The starting design was a 115-residue nanobody, modelled against the large ribosomal subunit protein bL25 of Buchnera aphidicola. All structures and outcomes described here were computed, and none was measured in an experiment.

Target sequence: MLTLHAEIRKKTGKSSSRRLRKIYNKFPGIIYGTEKPSLHITIDHNEVINLQLNSTIYKKDLNIKLNNKKYLVKIKSIQRHPYKLKILHIDFLYSKN

Starting nanobody: QVQLQESGGGLVQAGGSLRLSCAASGSSVSAATMTWYRQAPGKQREWVATMFYNGSPGYASSVEGRFTLSRDNAKNTVYLQMNSLKPEDTAVYYCNLNDGWDEYWGQGTQVTVSS

Predicted starting complex, target first:
Amino acid sequence: MLTLHAEIRKKTGKSSSRRLRKIYNKFPGIIYGTEKPSLHITIDHNEVINLQLNSTIYKKDLNIKLNNKKYLVKIKSIQRHPYKLKILHIDFLYSKN
Amino acid sequence: QVQLQESGGGLVQAGGSLRLSCAASGSSVSAATMTWYRQAPGKQREWVATMFYNGSPGYASSVEGRFTLSRDNAKNTVYLQMNSLKPEDTAVYYCNLNDGWDEYWGQGTQVTVSS
């Protein structure tokens, strides 16, 4: 099972998101369906370089590791840059079990 | 620039139905992930339902089977059809738009379900 390492995102907004992508080579994501309203996270692009992002990725379970906690999730949508090989944002859905 | 306007809230008896609307301007709902949250007095905001970017929906277990998301691209609007309403569904419902760059919030619409 694949594990992605992520960090809790403290600042949000267009300026913060642009800085993440340009300066830090990271992108934002959200985990929906936990006990909290939503978890805003940041993921390093290096974590996804080893992913085969094809149609089957939406059917696979994966772990997101935040500090010492793991969240079992599925990828629900990926927003990509129209011209560059860069990810803008990923939506994750928490798996109940 | 991006603005969200919720509407359709109100007072309804338990077992009744309401349809909430979230109209967007400045961004397309068909190119975004659209989420409904709700917050009851004295409680934390909770996730209700998401229309993901690819058009698939996700629902909180407390509303699954009773609430249905839909989207009208021509009106740039997302709807939350709420059936079999219960008093515990009483809350302010907020619309959220995530376009891959930023996240935007509406001001909310009140839903009150009386027994």
């Amino acid at each position: 099972m694949l594990t992605l390492h992520a960090e809790i995102r403290k600042k949000t907004g267009k300026s913060s998101s642009r800085r993440l992508r340009k300066i830090y080579n990271k992108f934002p994501g959200i985990i929906y369906g936990t006990e909290k309203p939503s978890l805003h996270i940041t993921i390093d692009h290096n974590e996804v370089i080893n992913l085969q992002l094809n149609s089957t990725i939406y059917k696979k379970d994966l772990n997101i590791k935040l500090n010492n906690k793991k969240y079992l999730v599925k990828i629900k949508s990926i927003q990509r840059h129209p011209y560059k090989l860069k990810i803008l944002h990923i939506d994750f859905l928490y798996s109940k079990n | 620039q991006v603005q969200l306007q919720e509407s359709g809230g109100g007072l309804v008896q338990a077992g009744g139905s309401l349809r909430l609307s979230c109209a967007a301007s400045g961004s397309s709902v068909s190119a975004a992930t659209m989420t409904w949250y709700r917050q009851a007095p004295g409680k934390q905001r909770e996730w209700v339902a998401t229309m993901f970017y690819n058009g698939s929906p996700g629902y909180a277990s407390s509303v699954e089977g009773r609430f249905t998301l839909s989207r009208d691209n021509a009106k740039n609007t997302v709807y939350l059809q709420m059936n079999s309403l219960k008093p515990e569904d009483t809350a302010v419902y907020y619309c959220n738009l995530n376009d891959g760059w930023d996240e935007y919030w509406g001001q909310g619409t009140q839903v009150t379900v009386s027994s």

Residues are numbered sequentially along each chain, without an antibody numbering scheme. The binder lay across the target's strands, with T33 and T35 of CDR1, framework W47 and F52 of CDR2 gathered around target Y32. CDR2 also ran alongside target K76, S77 and Q79, while CDR3 reached target H89, H40 and the stretch from G13 to R21. Each candidate was made from the best design so far, the incumbent, and compared with it.

## Candidate 1: T35L and W101Q

In CDR1, T35 packed against target Y32. In CDR3, W101 rested on target R21 and L88, and its backbone hydrogen-bonded to target S17. Against the incumbent, T35L with W101Q was predicted to bind far more weakly. No reliable pose emerged. Crowding by leucine or loss of the broad indole surface could have been responsible.

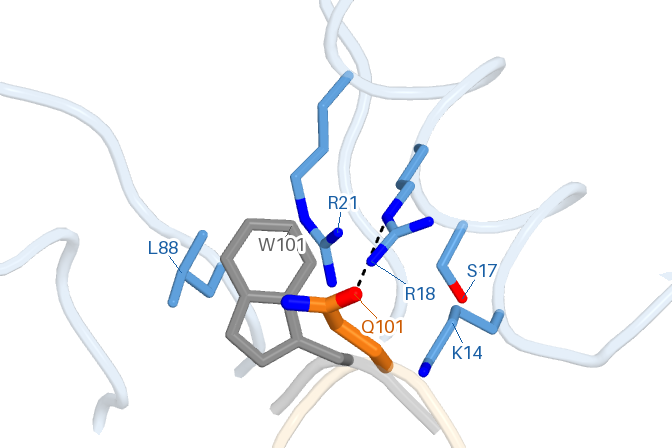
W101Q near target S17, R21 and L88, with the old side chain gray, the new one orange and target residues blue. Dashes in these pictures mark polar contacts in a single prediction; the text follows the consensus of the predictions, so the two can differ.

## Candidate 2: G58E and N98H

G58 in CDR2 had no lasting contact, and N98 in CDR3 hydrogen-bonded to target H89. Predicted affinity with G58E and N98H showed no real departure from the incumbent, which stayed. E58 packed against target K76 and L93 and formed a salt bridge with that lysine. H98 traded the hydrogen bond for packing on target I30, perhaps an even exchange.

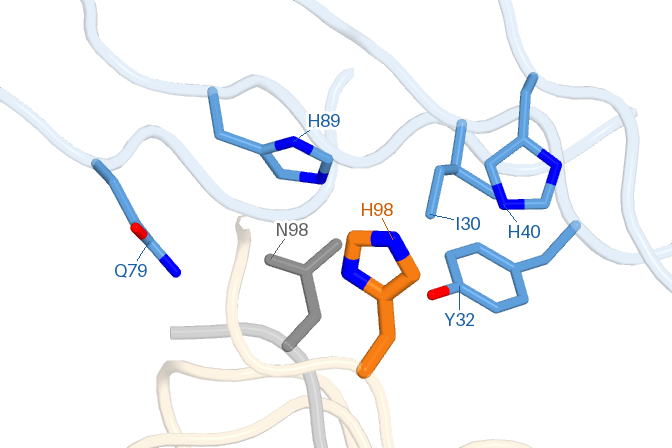
N98H among target I30, Y32, H40, Q79 and H89.

## Candidate 3: G58E

The binder was changed by G58E alone, at the same unengaged CDR2 glycine. No net effect on binding was predicted, and the change was set aside. The salt bridge to target K76 and packing on target L93 reappeared. Pairing charges at a protein surface often barely repays the cost of shedding water, which may have applied here. By comparison, N98H also appeared roughly neutral.

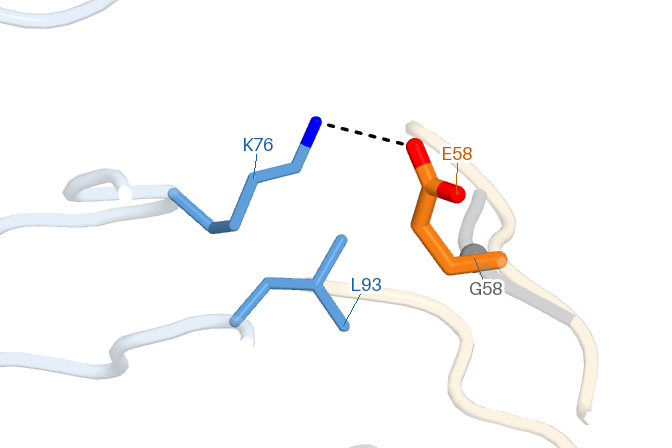
G58E beside target K76 and L93.

## Candidate 4: T33D and F52G

T33 in CDR1 packed against target Y32 and D91 and hydrogen-bonded to the aspartate. F52 in CDR2 lay against target Y32, K76, D91 and L93. Our calculations indicated that T33D with F52G strongly disfavored complex formation. The binder could not be placed with confidence. Either change was a plausible cause, since one brought a negative charge toward target D91 and the other removed an aromatic ring.

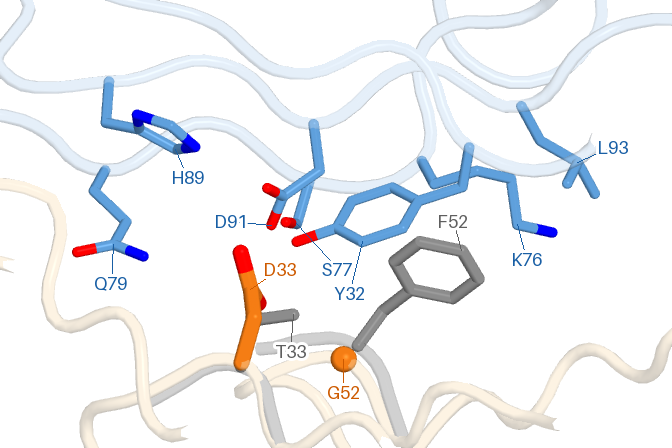
F52G and T33D laid onto the earlier pose, near target Y32, K76, D91 and L93.

## Candidate 5: T33D and G100N

T33D again replaced the hydroxyl bonded to target D91, while G100N altered a CDR3 glycine whose backbone hydrogen-bonded to target R21 and Q79. Modelled binding was far weaker than the incumbent's, again without a dependable pose. Repulsion between binder D33 and target D91 would fit both candidates carrying T33D, although it was never tested alone.

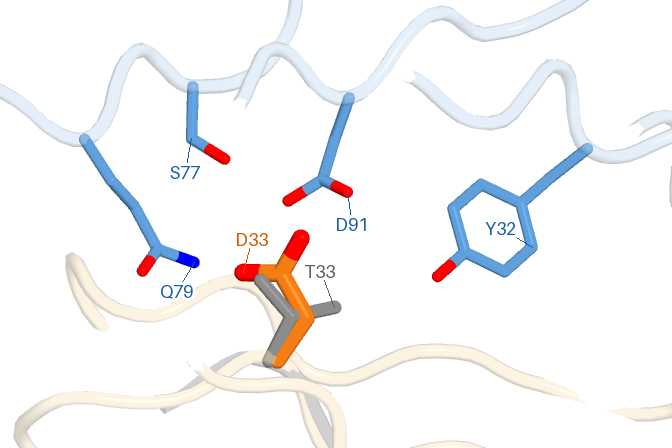
T33D laid onto the earlier pose, near target Y32, Q79 and D91.

## Candidate 6: A31S and N54S

A31 in CDR1 made no steady contact, and N54 in CDR2 hydrogen-bonded to the backbone of target K76. With A31S and N54S, predicted affinity improved greatly, and this candidate became the incumbent.

S31 only grazed target Q79. S54 kept the bond to K76 and added packing on target S77. Elsewhere, the backbone of binder N98 bonded to target Q79, while F52 left target L93 and W101 left target R21. The shorter serine may have let CDR2 settle against the strand, but the two changes could not be credited separately.

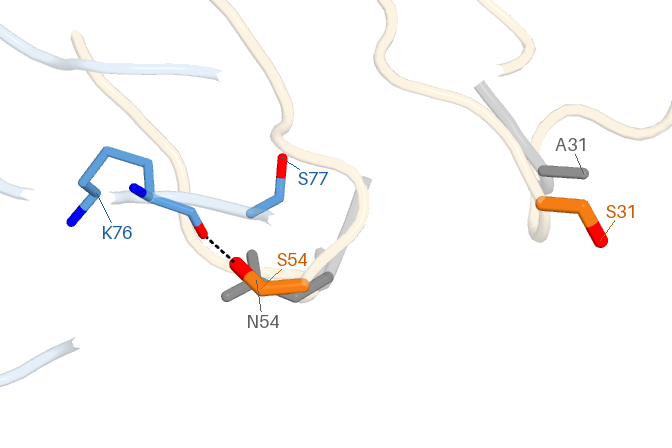
N54S and A31S, with target K76 and S77.

## Candidate 7: G100F

G100F put a large ring on the CDR3 residue whose backbone bonded to target R21 and Q79. The expected consequence was severely impaired binding. F100 packed on target Q79 and H89, but those backbone bonds disappeared. Contacts also shifted well beyond the loop: binder W47 lost its packing on target Y32, and T33 its packing on target D91. The ring apparently could not be housed without disturbing the wider fit.

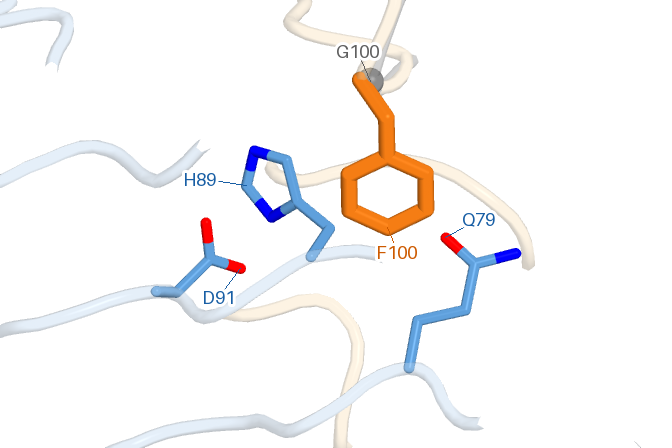
G100F near target Q79, H89 and D91, with the old binder laid onto the new pose.

## Candidate 8: S54H and D99P

S54 bonded to the backbone of target K76 and packed on target S77, whereas D99 in CDR3 only brushed target Q79. The calculations indicated that S54H with D99P disfavored binding.

H54 stayed against S77 but bonded instead to target Y58 and the backbone of target I78, and the P99 backbone bonded to Q79. Meanwhile, framework Y37, R45 and W47 all lost their packing on target P37. The new bonds may have come at the cost of the framework's seating.

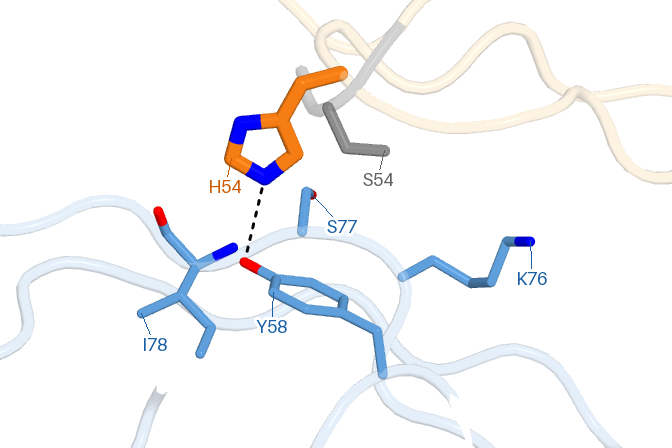
S54H among target Y58, K76, S77 and I78.

## Candidate 9: N98A and W101F

In the incumbent's CDR3, N98 bonded to target H89 and, through its backbone, to target Q79, while W101 packed on target H81 and L88. N98A with W101F was predicted to bind far more weakly.

A98 made only glancing contact with target I30 and Y32. F101 lay against target K14, S17 and R21, with a backbone bond to target G13, and binder G100 lost its bond to Q79. The smaller side chains probably anchored the loop less well, though their shares were unresolved.

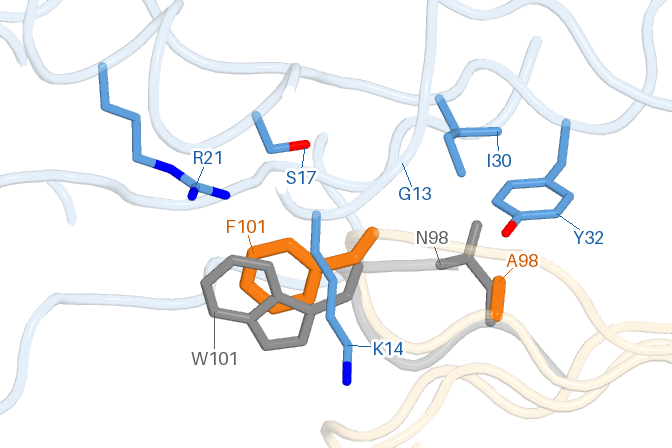
W101F and N98A near target K14, S17, R21, I30 and Y32, with the old binder laid onto the new pose.

## Candidate 10: T35Y and Y53K

T35 packed on target Y32, and Y53 in CDR2 lay against target S77 and Q79. With T35Y and Y53K, computed affinity declined steeply, and no credible pose was found. As with T35L, a larger residue may have lacked room beside target Y32, but each enlargement came with another change.

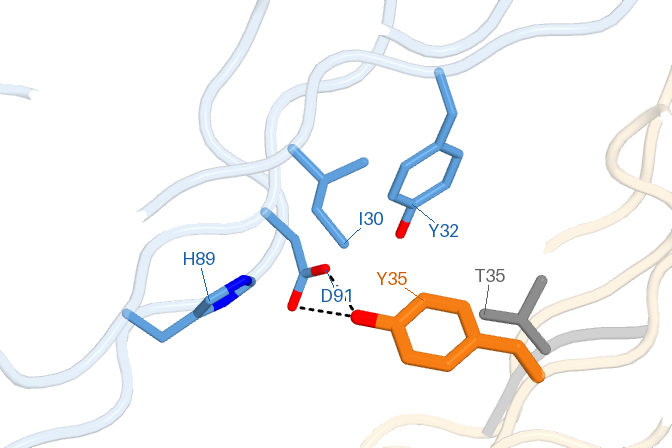
T35Y near target I30, Y32, H89 and D91.

## Candidate 11: D99R

D99R reversed the charge of the CDR3 residue that lightly touched target Q79. Enhanced binding was predicted, and the change was carried forward.

R99 itself held no steady contact. Binder Y37 gained a hydrogen bond to target S38, T50 packed on target Y32 and N98 on target I30, while G100 lost its bond to target R21 and W101 left target L88. The benefit seemed indirect, perhaps from a reshaped loop, and the contacts did not establish its cause.

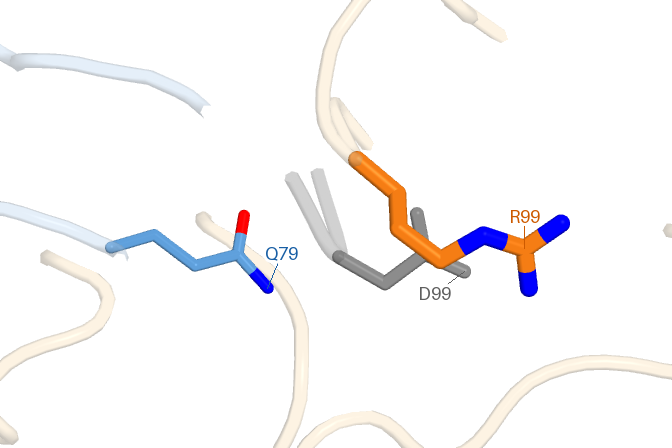
D99R beside target Q79.

## Candidate 12: T50H and Y104M

T50 in CDR2 now packed on target Y32, while Y104 in CDR3 had no persistent contact. Our calculations indicated that T50H with Y104M strongly disfavored the complex, and they yielded no trustworthy pose. Histidine may have crowded target Y32, or methionine may have altered the support for CDR3.

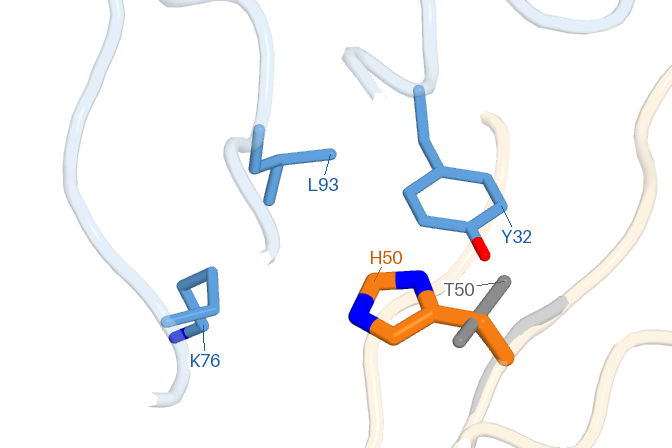
T50H laid onto the earlier pose, near target Y32, K76 and L93.

## Candidate 13: W101T

W101T shrank the CDR3 side chain that by now lay against target R9, L20, R21, F27 and P28. Predicted binding was far weaker than the incumbent's. T101 made no lasting contact, and binder T35 and T50 lost their packing on target Y32. This single change suggested that the indole, suited to both hydrophobic residues and arginine side chains, steadied the whole interface. The results with W101Q and W101F agreed.

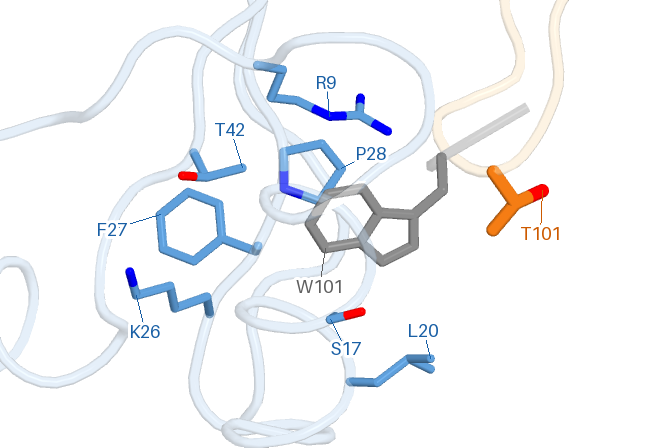
W101T near target R9, L20, F27 and P28.

## Candidate 14: G100F and D102G

In CDR3, the G100 backbone now bonded to target H89, and D102 formed a salt bridge with target R21. G100F with D102G brought a large decline in predicted affinity. The pose shifted, F100 packed on target Q79 and H89, and G102 had no steady partner. Binder W47 again came off target Y32. Phenylalanine had been harmful alone and could account for the result.

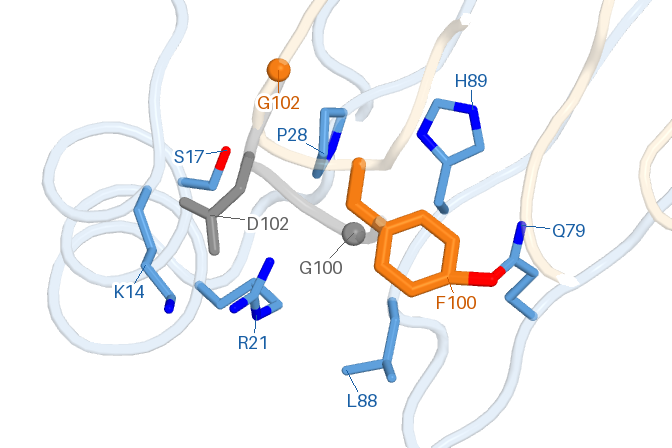
G100F and D102G near target R21, Q79, L88 and H89.

## Candidate 15: N98T and G100E

The binder was changed in CDR3 by N98T and G100E, where N98 packed on target I30 and the G100 backbone bonded to target H89. No net effect on binding was expected, and the incumbent remained. T98 packed on both I30 and H89, while E100 packed on target L88 and bonded through its backbone to target Q79. Glycine was thus replaceable in this pairing, perhaps because glutamate adapts more readily than a rigid ring.

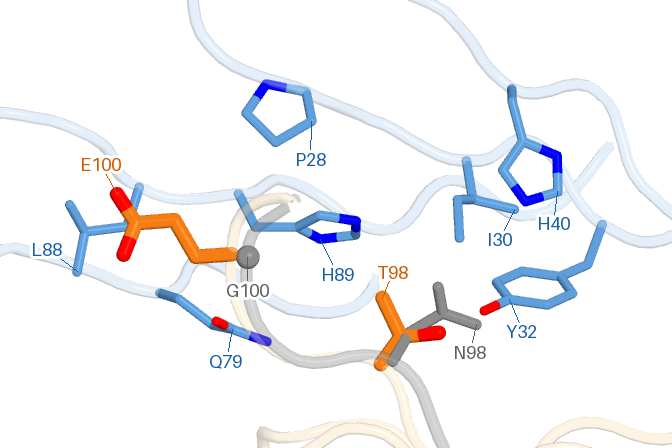
G100E and N98T among target I30, Q79, L88 and H89.

## Candidate 16: Y53S and D102A

Y53 in CDR2 packed on target Q79, and D102 in CDR3 held its salt bridge to target R21. The calculations indicated that Y53S with D102A favored complex formation, and both were kept.

S53 hydrogen-bonded to target S77 through side chain and backbone, while A102 had no steady contact. Binder T33 gained a bond to target Q79, T35 a bond to target Y32, and N98 packing on target H89. Serine may have allowed a closer polar fit, although neither change was isolated.

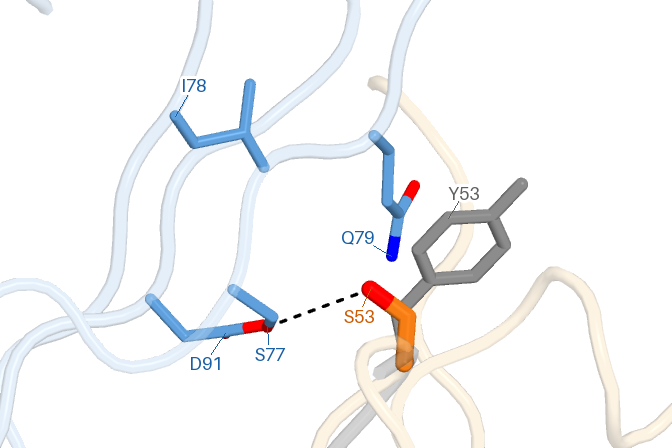
Y53S near target S77, I78, Q79 and D91.

## What the predictions favored

The best design carried A31S, Y53S, N54S, D99R and D102A. It was predicted to bind far more strongly than the starting nanobody, with a confidently modelled interface.

Final sequence: QVQLQESGGGLVQAGGSLRLSCAASGSSVSSATMTWYRQAPGKQREWVATMFSSGSPGYASSVEGRFTLSRDNAKNTVYLQMNSLKPEDTAVYYCNLNRGWAEYWGQGTQVTVSS

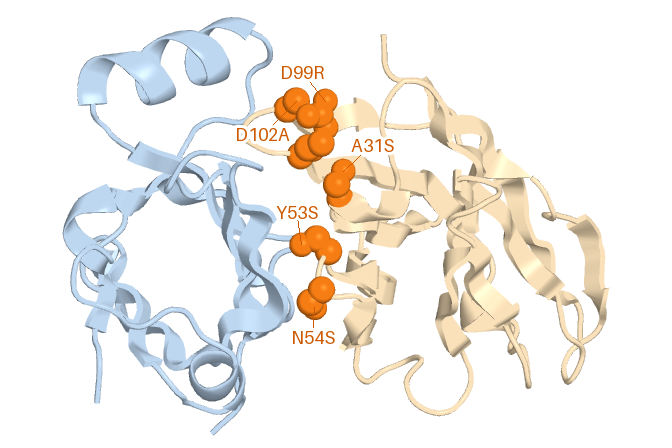
The final complex, with the target pale blue, the binder pale orange and side chains that differ from the start as orange spheres.

The predictions favored compact threonines at binder positions 33, 35 and 50, with W47 and F52, around target Y32 and D91. Small hydroxyl side chains at 53 and 54 suited the strand at target K76 and S77. Framework Y37 met target P37 and S38, and binder E103 bonded to target H40.

The clearest preference in CDR3 was tryptophan at 101, which ended against target R9, K26, F27, P28 and T42. Binder N98 and G100 engaged target Q79 and H89, though threonine and glutamate together served about equally. Arginine was preferred to aspartate at 99, while salt bridges from 58 and 102 appeared dispensable.

The calculations argued against shrinking binder W101 or placing phenylalanine at 100. On the less certain evidence of paired changes, they also discouraged an acid at 33, larger residues at 35, 50 or 54, and removal of the ring at 52.